Interviewer: The target is a cyclic nucleotide-binding protein from Hyphomicrobiales.

Target sequence: MRLDDVIDLLRALPLFRNVDPEALRLLAFSAVRRQLRAGDILFRRGDAAEGGYLVISGEIVLDQGDNGAPSSLVFGPGTLIGQMALFTLLQRPATAIARDASAVLVFTRELMLKVLDAHPRAAVQLKEALAREVRDFADRTRRAASN

Starting minibinder: MRAEEVVRRVVAAFWRLFGGPPRDEDEPPSPAGREIREFVRRLYRRHLRHFIRILYENGVLSAEEVEELEDKIEGMPPRRALEVLLEYLREKRR

Predicted starting complex, target first:
Amino acid sequence: MRLDDVIDLLRALPLFRNVDPEALRLLAFSAVRRQLRAGDILFRRGDAAEGGYLVISGEIVLDQGDNGAPSSLVFGPGTLIGQMALFTLLQRPATAIARDASAVLVFTRELMLKVLDAHPRAAVQLKEALAREVRDFADRTRRAASN
Amino acid sequence: MRAEEVVRRVVAAFWRLFGGPPRDEDEPPSPAGREIREFVRRLYRRHLRHFIRILYENGVLSAEEVEELEDKIEGMPPRRALEVLLEYLREKRR
Repeated sequence: MRLDDVIDLLRALPLFRNVDPEALRLLAFSAVRRQLRAGDILFRRGDAAEGGYLVISGEIVLDQGDNGAPSSLVFGPGTLIGQMALFTLLQRPATAIARDASAVLVFTRELMLKVLDAHPRAAVQLKEALAREVRDFADRTRRAASN
Repeated sequence: MRAEEVVRRVVAAFWRLFGGPPRDEDEPPSPAGREIREFVRRLYRRHLRHFIRILYENGVLSAEEVEELEDKIEGMPPRRALEVLLEYLREKRR
């Protein structure tokens, strides 16, 4: 996968749309590819989340398994799993399993913090994007729940 | 739409965006790291309030329940606040 392809995938995400190009390039350059077979576990419920995963191909499913009802959260190509784990240590809320053969790019919190130290403008841009995402979530979820 | 289905959809959407509660053990090495960590933790609390508000707007919680829950989780660590909320919703189903 070419560096420009990774940059394009990142820039398509609302979180990274307005981020300084040099910061985004450094992040994309440092990404690590991981291949998963169908049924492979990406992470388990309760694990410390030290980063996020950008799905390149296949599908990753998070099974929340709570409240006696089956529920699943599906992440396909071009989506980012655990984007907030790039900025703070999180606890994984569910086990993530590859539904079929999948590939992901791994972005660690340690890497992200180095990028932000090198590119202070990116830190401002990301804080603004994160606030916007939380606001937009409320609007989208309110609309979906009402239907 | 049934209250149970509303809760399930809102919880899924909540986790899609956030990916889990912040942990207390996080100790970033730099001032910039500490600043963005605190910013994200504040966003998490705002996110929890949005979650509660959506449940109210969809009839899952009463106005009194919203006030009680927001008062109860105020000042709690992020992980504890979420646990309290989810346990409340689970008990309410019974």

Designer: Every structure here, and every gain, loss or tie, is computed rather than measured.

Interviewer: The first round is Met1Ser/Pro21Thr, in the binder's loops. Met1 touches target Ala145, while Pro21 rests on target Gln91 and shares a backbone hydrogen bond with it. What happens?

Designer: Predicted binding is essentially unchanged, so the start remains the incumbent. Ser1 has no lasting contact, and Thr21 keeps only the backbone bond. The lost packing seems dispensable.

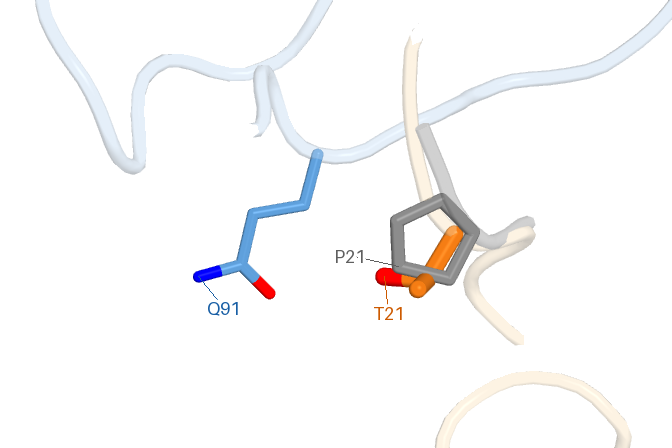
Pro21Thr beside target Gln91, with the old side chain gray, the new one orange and target residues blue. In every panel, a dashed line is a polar contact in that particular model; some don't hold up in repeat predictions, and the text doesn't count them.

Interviewer: What about Pro21Thr/Phe39His? Phe39, in the second helix, lies against target Lys127.

Designer: Predicted binding is improved, making this the incumbent. His39 touches target Lys127 and Leu130 and hydrogen-bonds to the Lys127 backbone, which phenylalanine's ring cannot do. That may explain the gain, though His39 is never tested alone.

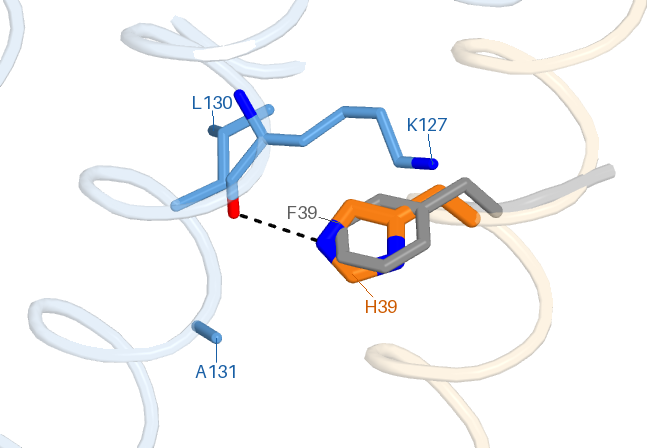
Phe39His with target Lys127, Leu130 and Ala131.

Interviewer: Next is Ala13Arg/His47Ser. Ala13, in the first helix, touches target Thr141; His47, in the second, touches target Val134.

Designer: The modelled interaction gets stronger, and both mutations join the incumbent. Arg13 spans target Phe137 and Thr141, while Ser47 and binder Phe14 also meet Phe137. The helices may fit better around that ring, but neither mutation can claim sole credit.

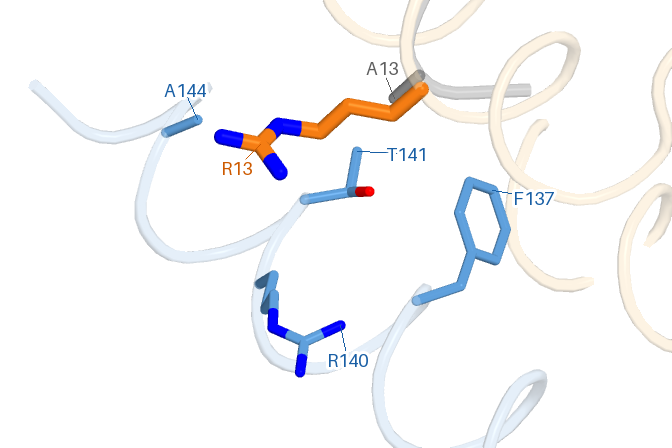
Ala13Arg with target Phe137, Arg140, Thr141 and Ala144.

Interviewer: And Leu17Phe/Ile36Val? Leu17 contacts target Met84, Glu133, Val134 and Phe137, and its backbone bonds to Gln83. Ile36 sits against target Phe87, Leu116, Lys127 and Leu130.

Designer: That is a poorer predicted binder. Phe17 keeps the same partners, while Val36 trades target Leu130 for Ala123. Valine may underfill its hydrophobic patch, or phenylalanine may crowd its own.

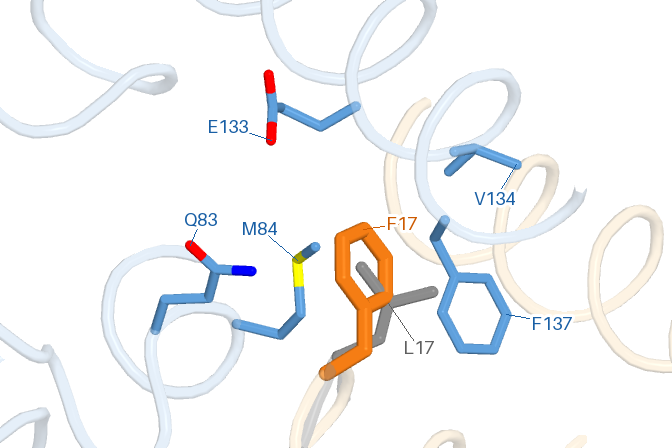
Leu17Phe with target Gln83, Met84, Glu133, Val134 and Phe137.

Interviewer: How does Phe14Leu/Ala32Tyr fare? Phe14 leans on target Phe137, and Ala32, in the second helix, grazes target Leu116, Asp117 and Ala123.

Designer: It ranks worse. Leu14 still meets Phe137, and Tyr32 reaches target Pro120 and Ala123, but binder Glu25 and Arg41 lose hydrogen bonds to target Thr88. Those losses, or giving up an aromatic pairing, could outweigh the added contact.

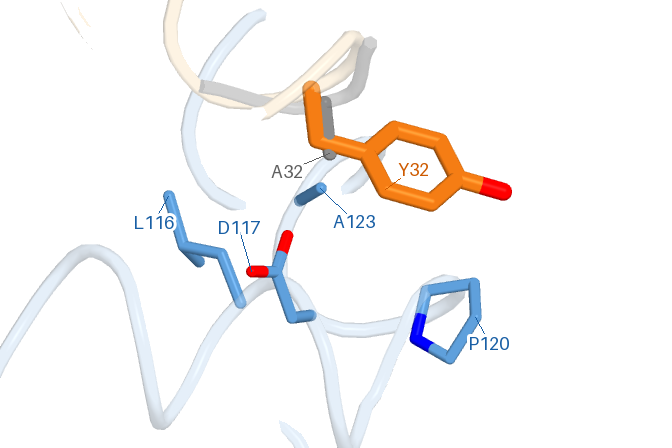
Ala32Tyr with target Leu116, Asp117, Pro120 and Ala123.

Interviewer: Take Arg2Lys/Ile36Phe. Arg2 has no regular target partner, and Ile36 occupies the patch around target Phe87.

Designer: Predicted binding holds about level, and the incumbent stays. Lys2 remains unengaged; Phe36 keeps isoleucine's partners and adds target Ala123 and Leu126. The patch apparently accepts a larger hydrophobic group, although binder Glu25 loses its hold on target Thr88 and Leu89.

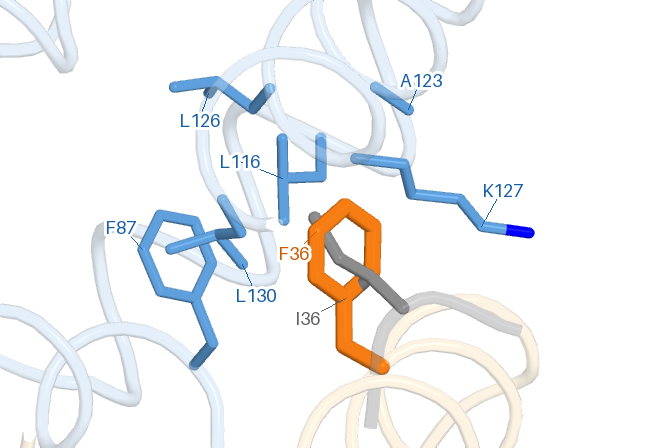
Ile36Phe with target Phe87, Leu116, Ala123, Leu126, Lys127 and Leu130.

Interviewer: What of Pro22Leu/Leu86Thr? Pro22, in the loop, touches target Leu90. Leu86, in the fourth helix, is outside the interface.

Designer: Predicted binding is reduced. Leu22 still touches Leu90, Thr86 gains no partner, and binder Arg41 loses its bond to target Thr88. The contacts explain little; perhaps the loop or the binder's own packing loosens.

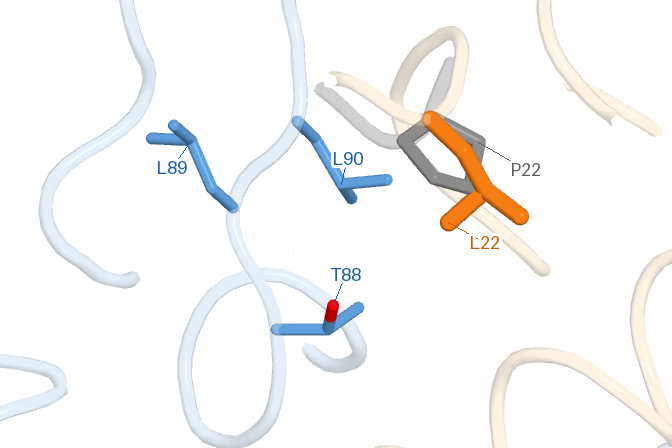
Pro22Leu with target Thr88, Leu89 and Leu90.

Interviewer: Then Phe14Ile/Thr21Tyr, replacing the ring against target Phe137 and the residue whose backbone pairs with target Gln91?

Designer: Predicted binding is much weaker. Tyr21 keeps that bond and lies against target Gln91 and Pro93, but Ile14 hardly reaches Phe137, and binder Leu17 loses its bond to target Gln83. Both replacements of Phe14 accompany setbacks, suggesting its ring matters, though each has a companion mutation.

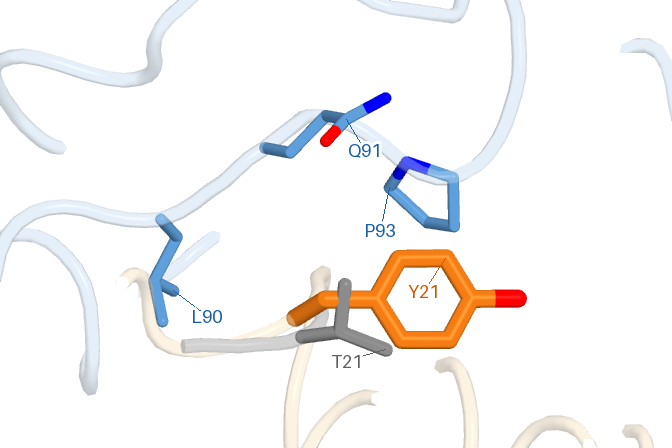
Thr21Tyr with target Leu90, Gln91 and Pro93.

Interviewer: Consider Arg2Val/Leu43Gln. Arg2 is unengaged, while Leu43, in the second helix, covers target Leu130, Ala131 and Val134.

Designer: The modelled interaction gets weaker. Val2 finds no partner, and Gln43 loses Leu130. A polar amide probably suits this nonpolar helix face poorly.

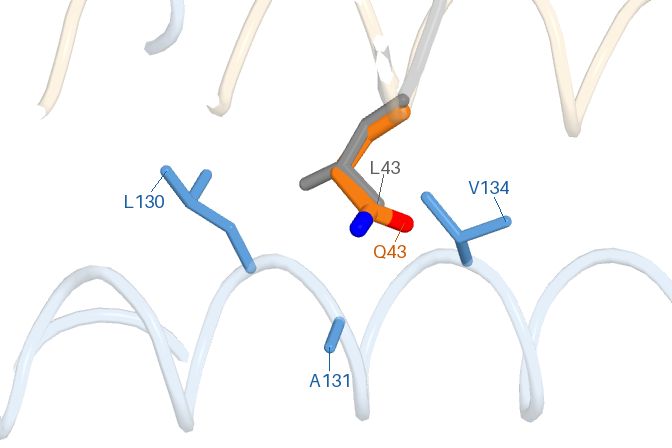
Leu43Gln with target Leu130, Ala131 and Val134.

Interviewer: Along that binder helix comes Arg46Leu/Glu57Gln. Arg46 touches target Val134, and Glu57 forms a salt bridge with target Arg142.

Designer: It ranks about the same and is not kept. Leu46 maintains the Val134 contact, while neutral Gln57 loses the bridge and only brushes target Arg140. The bridge seems expendable, unless gains such as binder Trp15 bonding to target Gln64 compensate.

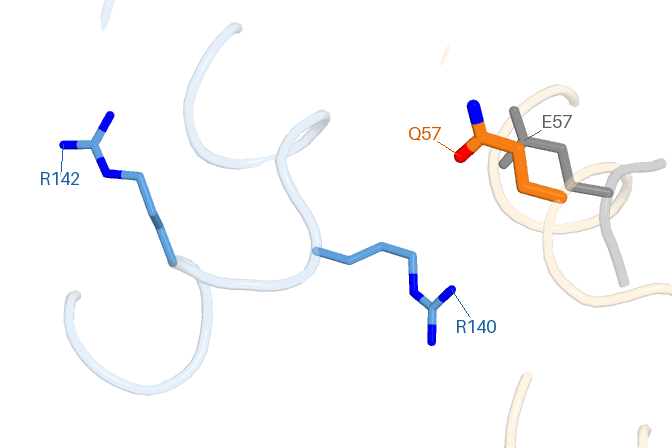
Glu57Gln with target Arg140 and Arg142.

Interviewer: What does Gly20Glu/Arg37Met do? Gly20, in the loop, skims target Leu90, Gln91 and Pro93; helical Arg37 rests on target Thr88.

Designer: It is a far poorer predicted binder. Both new residues keep similar contacts, yet binder Glu25 loses its bonds to target Thr88 and Leu89. That loss also occurs in a level round, so it hardly explains the drop. Possibly the loop needs glycine's backbone freedom.

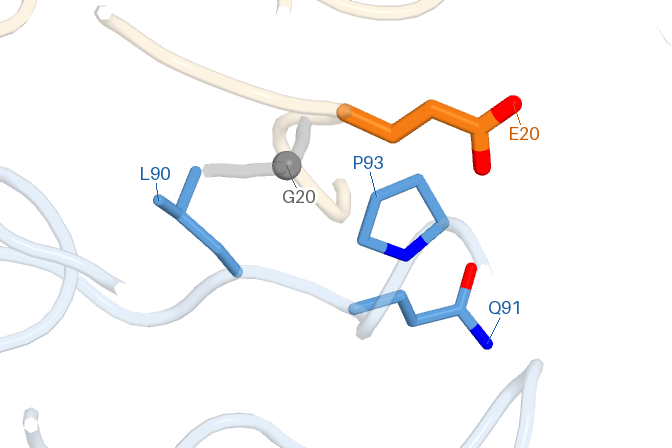
Gly20Glu with target Leu90, Gln91 and Pro93.

Interviewer: And Arg23Phe/Leu43Asn? Loop residue Arg23 lies along target Leu89, Leu90 and Gln91, pairing backbones with Leu89. Leu43 covers target Leu130, Ala131 and Val134.

Designer: Predicted binding is sharply reduced. Phe23 preserves arginine's contacts and adds target Ala48, but Asn43 retains only Val134. The short, polar replacement for leucine is the likelier cause.

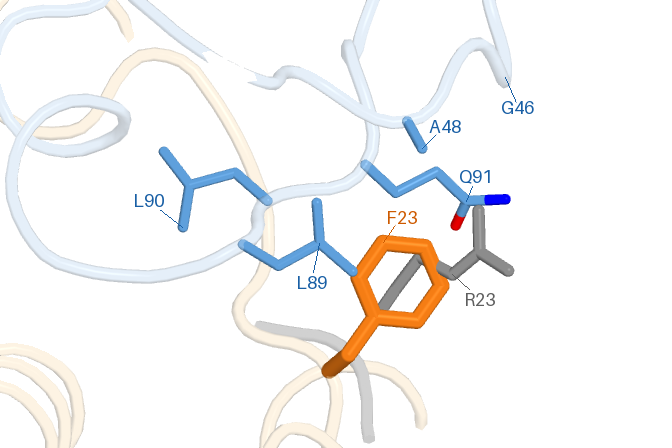
Arg23Phe with target Ala48, Leu89, Leu90 and Gln91.

Interviewer: Now Arg13Met/Ile54Leu. Arg13 contacts target Phe137 and Thr141; Ile54, in the second helix, contacts target Thr141 and Arg142.

Designer: This ranks worse, although Met13 adds target Arg140 and Leu54 adds target Ala145. Binder Glu57 loses its salt bridge, but that was tolerated earlier, so the contacts leave the decline unexplained.

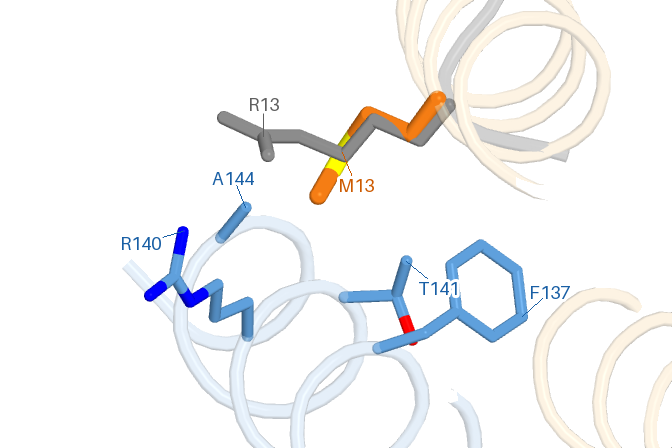
Arg13Met with target Phe137, Arg140, Thr141 and Ala144.

Interviewer: How about Arg9Met/Ser30Asp? Arg9, in the first helix, hydrogen-bonds to the backbone of target Ala144, and loop residue Ser30 to target Asp117.

Designer: Predicted binding is about unchanged, so the incumbent stands. Both bonds go: Met9 settles against target Thr141, Ala144 and Ala145, and Asp30 just grazes target Leu113. New packing may offset the lost bonds.

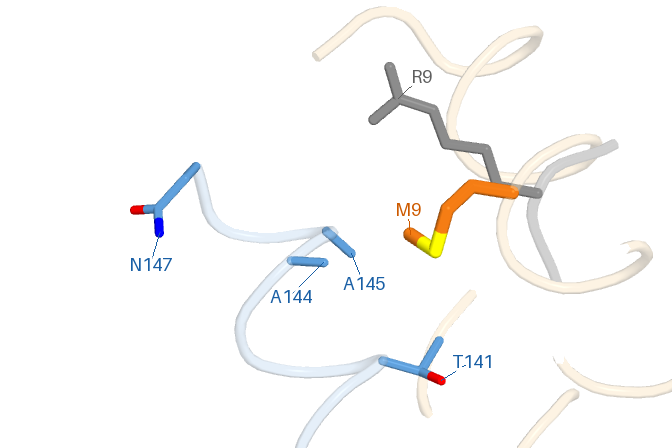
Arg9Met with target Thr141, Ala144 and Ala145.

Interviewer: Arg13Ala/Arg23Val shortens two side chains, one on target Phe137 and Thr141, the other along target Leu89 to Gln91. The result?

Designer: A tie in predicted binding, leaving the incumbent in place. Ala13 touches both of arginine's partners, and Val23 keeps only Leu89, including the backbone bond. Neither arginine seems essential, which hints that Ser47 contributed to the earlier gain.

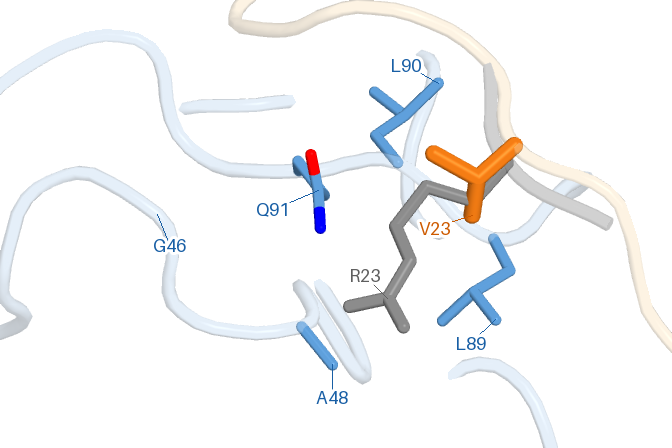
Arg23Val with target Leu89, Leu90 and Gln91.

Interviewer: What about Arg23Pro/Glu25Asp, both in the loop? Arg23 pairs backbones with target Leu89, and Glu25 hydrogen-bonds to target Thr88 and the Leu89 backbone.

Designer: Predicted binding is weaker. Pro23 touches Leu89 but loses the bond, as expected without an amide hydrogen, and the shorter Asp25 makes no lasting contact. Since valine is tolerated at binder position 23, the backbone probably matters more there than the side chain.

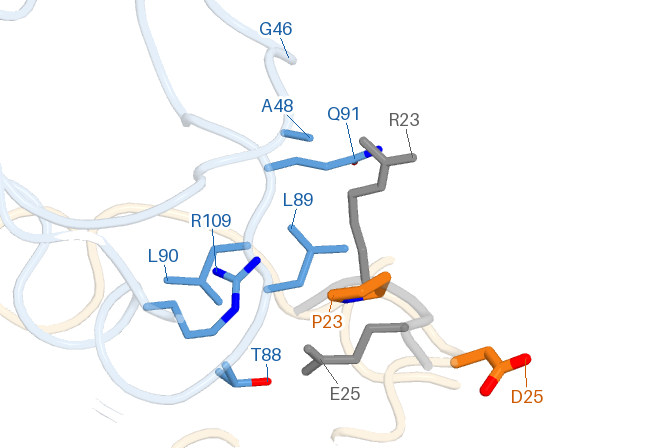
Arg23Pro/Glu25Asp with target Thr88, Leu89, Leu90 and Gln91.

Interviewer: Next, Arg13Phe/Arg41Lys. Arg13 rests on target Phe137 and Thr141, and Arg41, in the second helix, hydrogen-bonds to target Thr88.

Designer: The modelled interaction gets much weaker. Lys41 scarcely reaches Thr88, and Phe13 trades Thr141 for target Val134. Binder Phe14 loses Phe137, and Leu17 its bond to target Gln83, so the rigid new ring may disturb how the first helix sits.

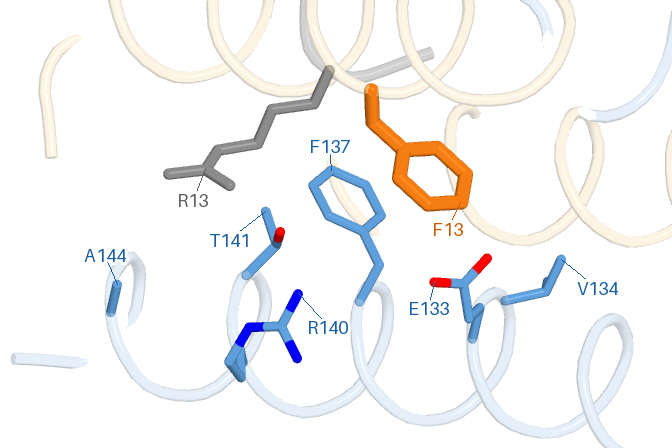
Arg13Phe with target Val134, Phe137 and Thr141.

Interviewer: And Phe18Arg/Leu43Ala? Phe18, in the first helix, touches target Met84; Leu43 covers target Leu130, Ala131 and Val134.

Designer: It ranks far worse. Arg18 makes backbone bonds with target Gln83 and Met84 and a salt bridge with Glu133, but approaches the target's positive Arg140. Ala43 hardly touches Val134, and binder Leu17 loses Met84. The new polar contacts probably cannot repay the lost hydrophobic packing.

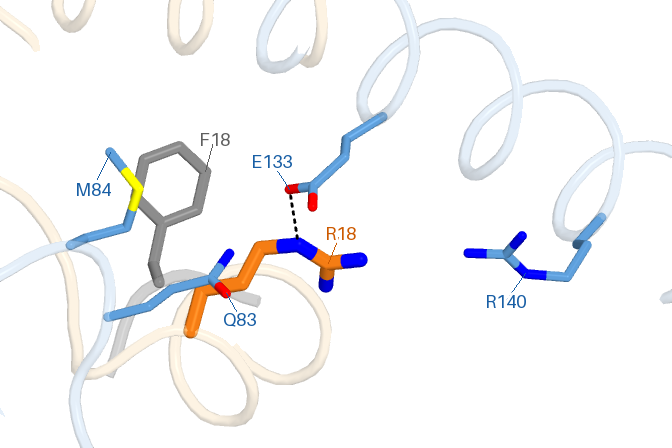
Phe18Arg with target Gln83, Met84, Glu133 and Arg140.

Interviewer: Which design is best overall?

Designer: The incumbent from round three, carrying Ala13Arg/Pro21Thr/Phe39His/His47Ser. Its predicted binding is far stronger than the start's, and the modelled interface is a confident one.

Final sequence: MRAEEVVRRVVARFWRLFGGTPRDEDEPPSPAGREIREHVRRLYRRSLRHFIRILYENGVLSAEEVEELEDKIEGMPPRRALEVLLEYLREKRR

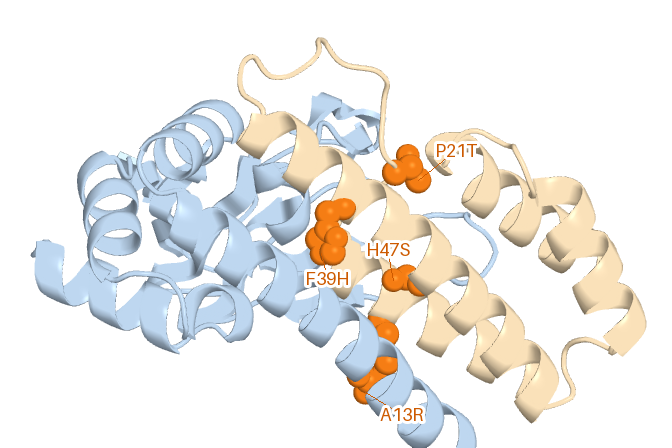
The final complex, with the target pale blue, the binder pale orange and side chains differing from the start as orange spheres.

Interviewer: What does this target want from a binder?

Designer: The predictions favor hydrophobic cover for its helices, with the caution that every mutation comes paired. Binder Leu43 belongs against target Leu130, Ala131 and Val134, since every smaller or polar replacement accompanies weaker predicted binding. They also favor binder Phe14, Leu17 and Phe18 around target Phe137 and Met84, and isoleucine or phenylalanine at binder position 36, by target Phe87. The best design adds His39, bonding to the target Lys127 backbone, and a small Ser47 beside target Phe137.

In the loop, they favor backbone bonds from binder positions 21 and 23 to target Gln91 and Leu89, with Gly20 and Pro22 retained. The binder's Arg9 and Ser30 hydrogen bonds and Glu57 salt bridge look negotiable. They argue against proline at binder position 23, phenylalanine at 13, and trading hydrophobic packing for charge.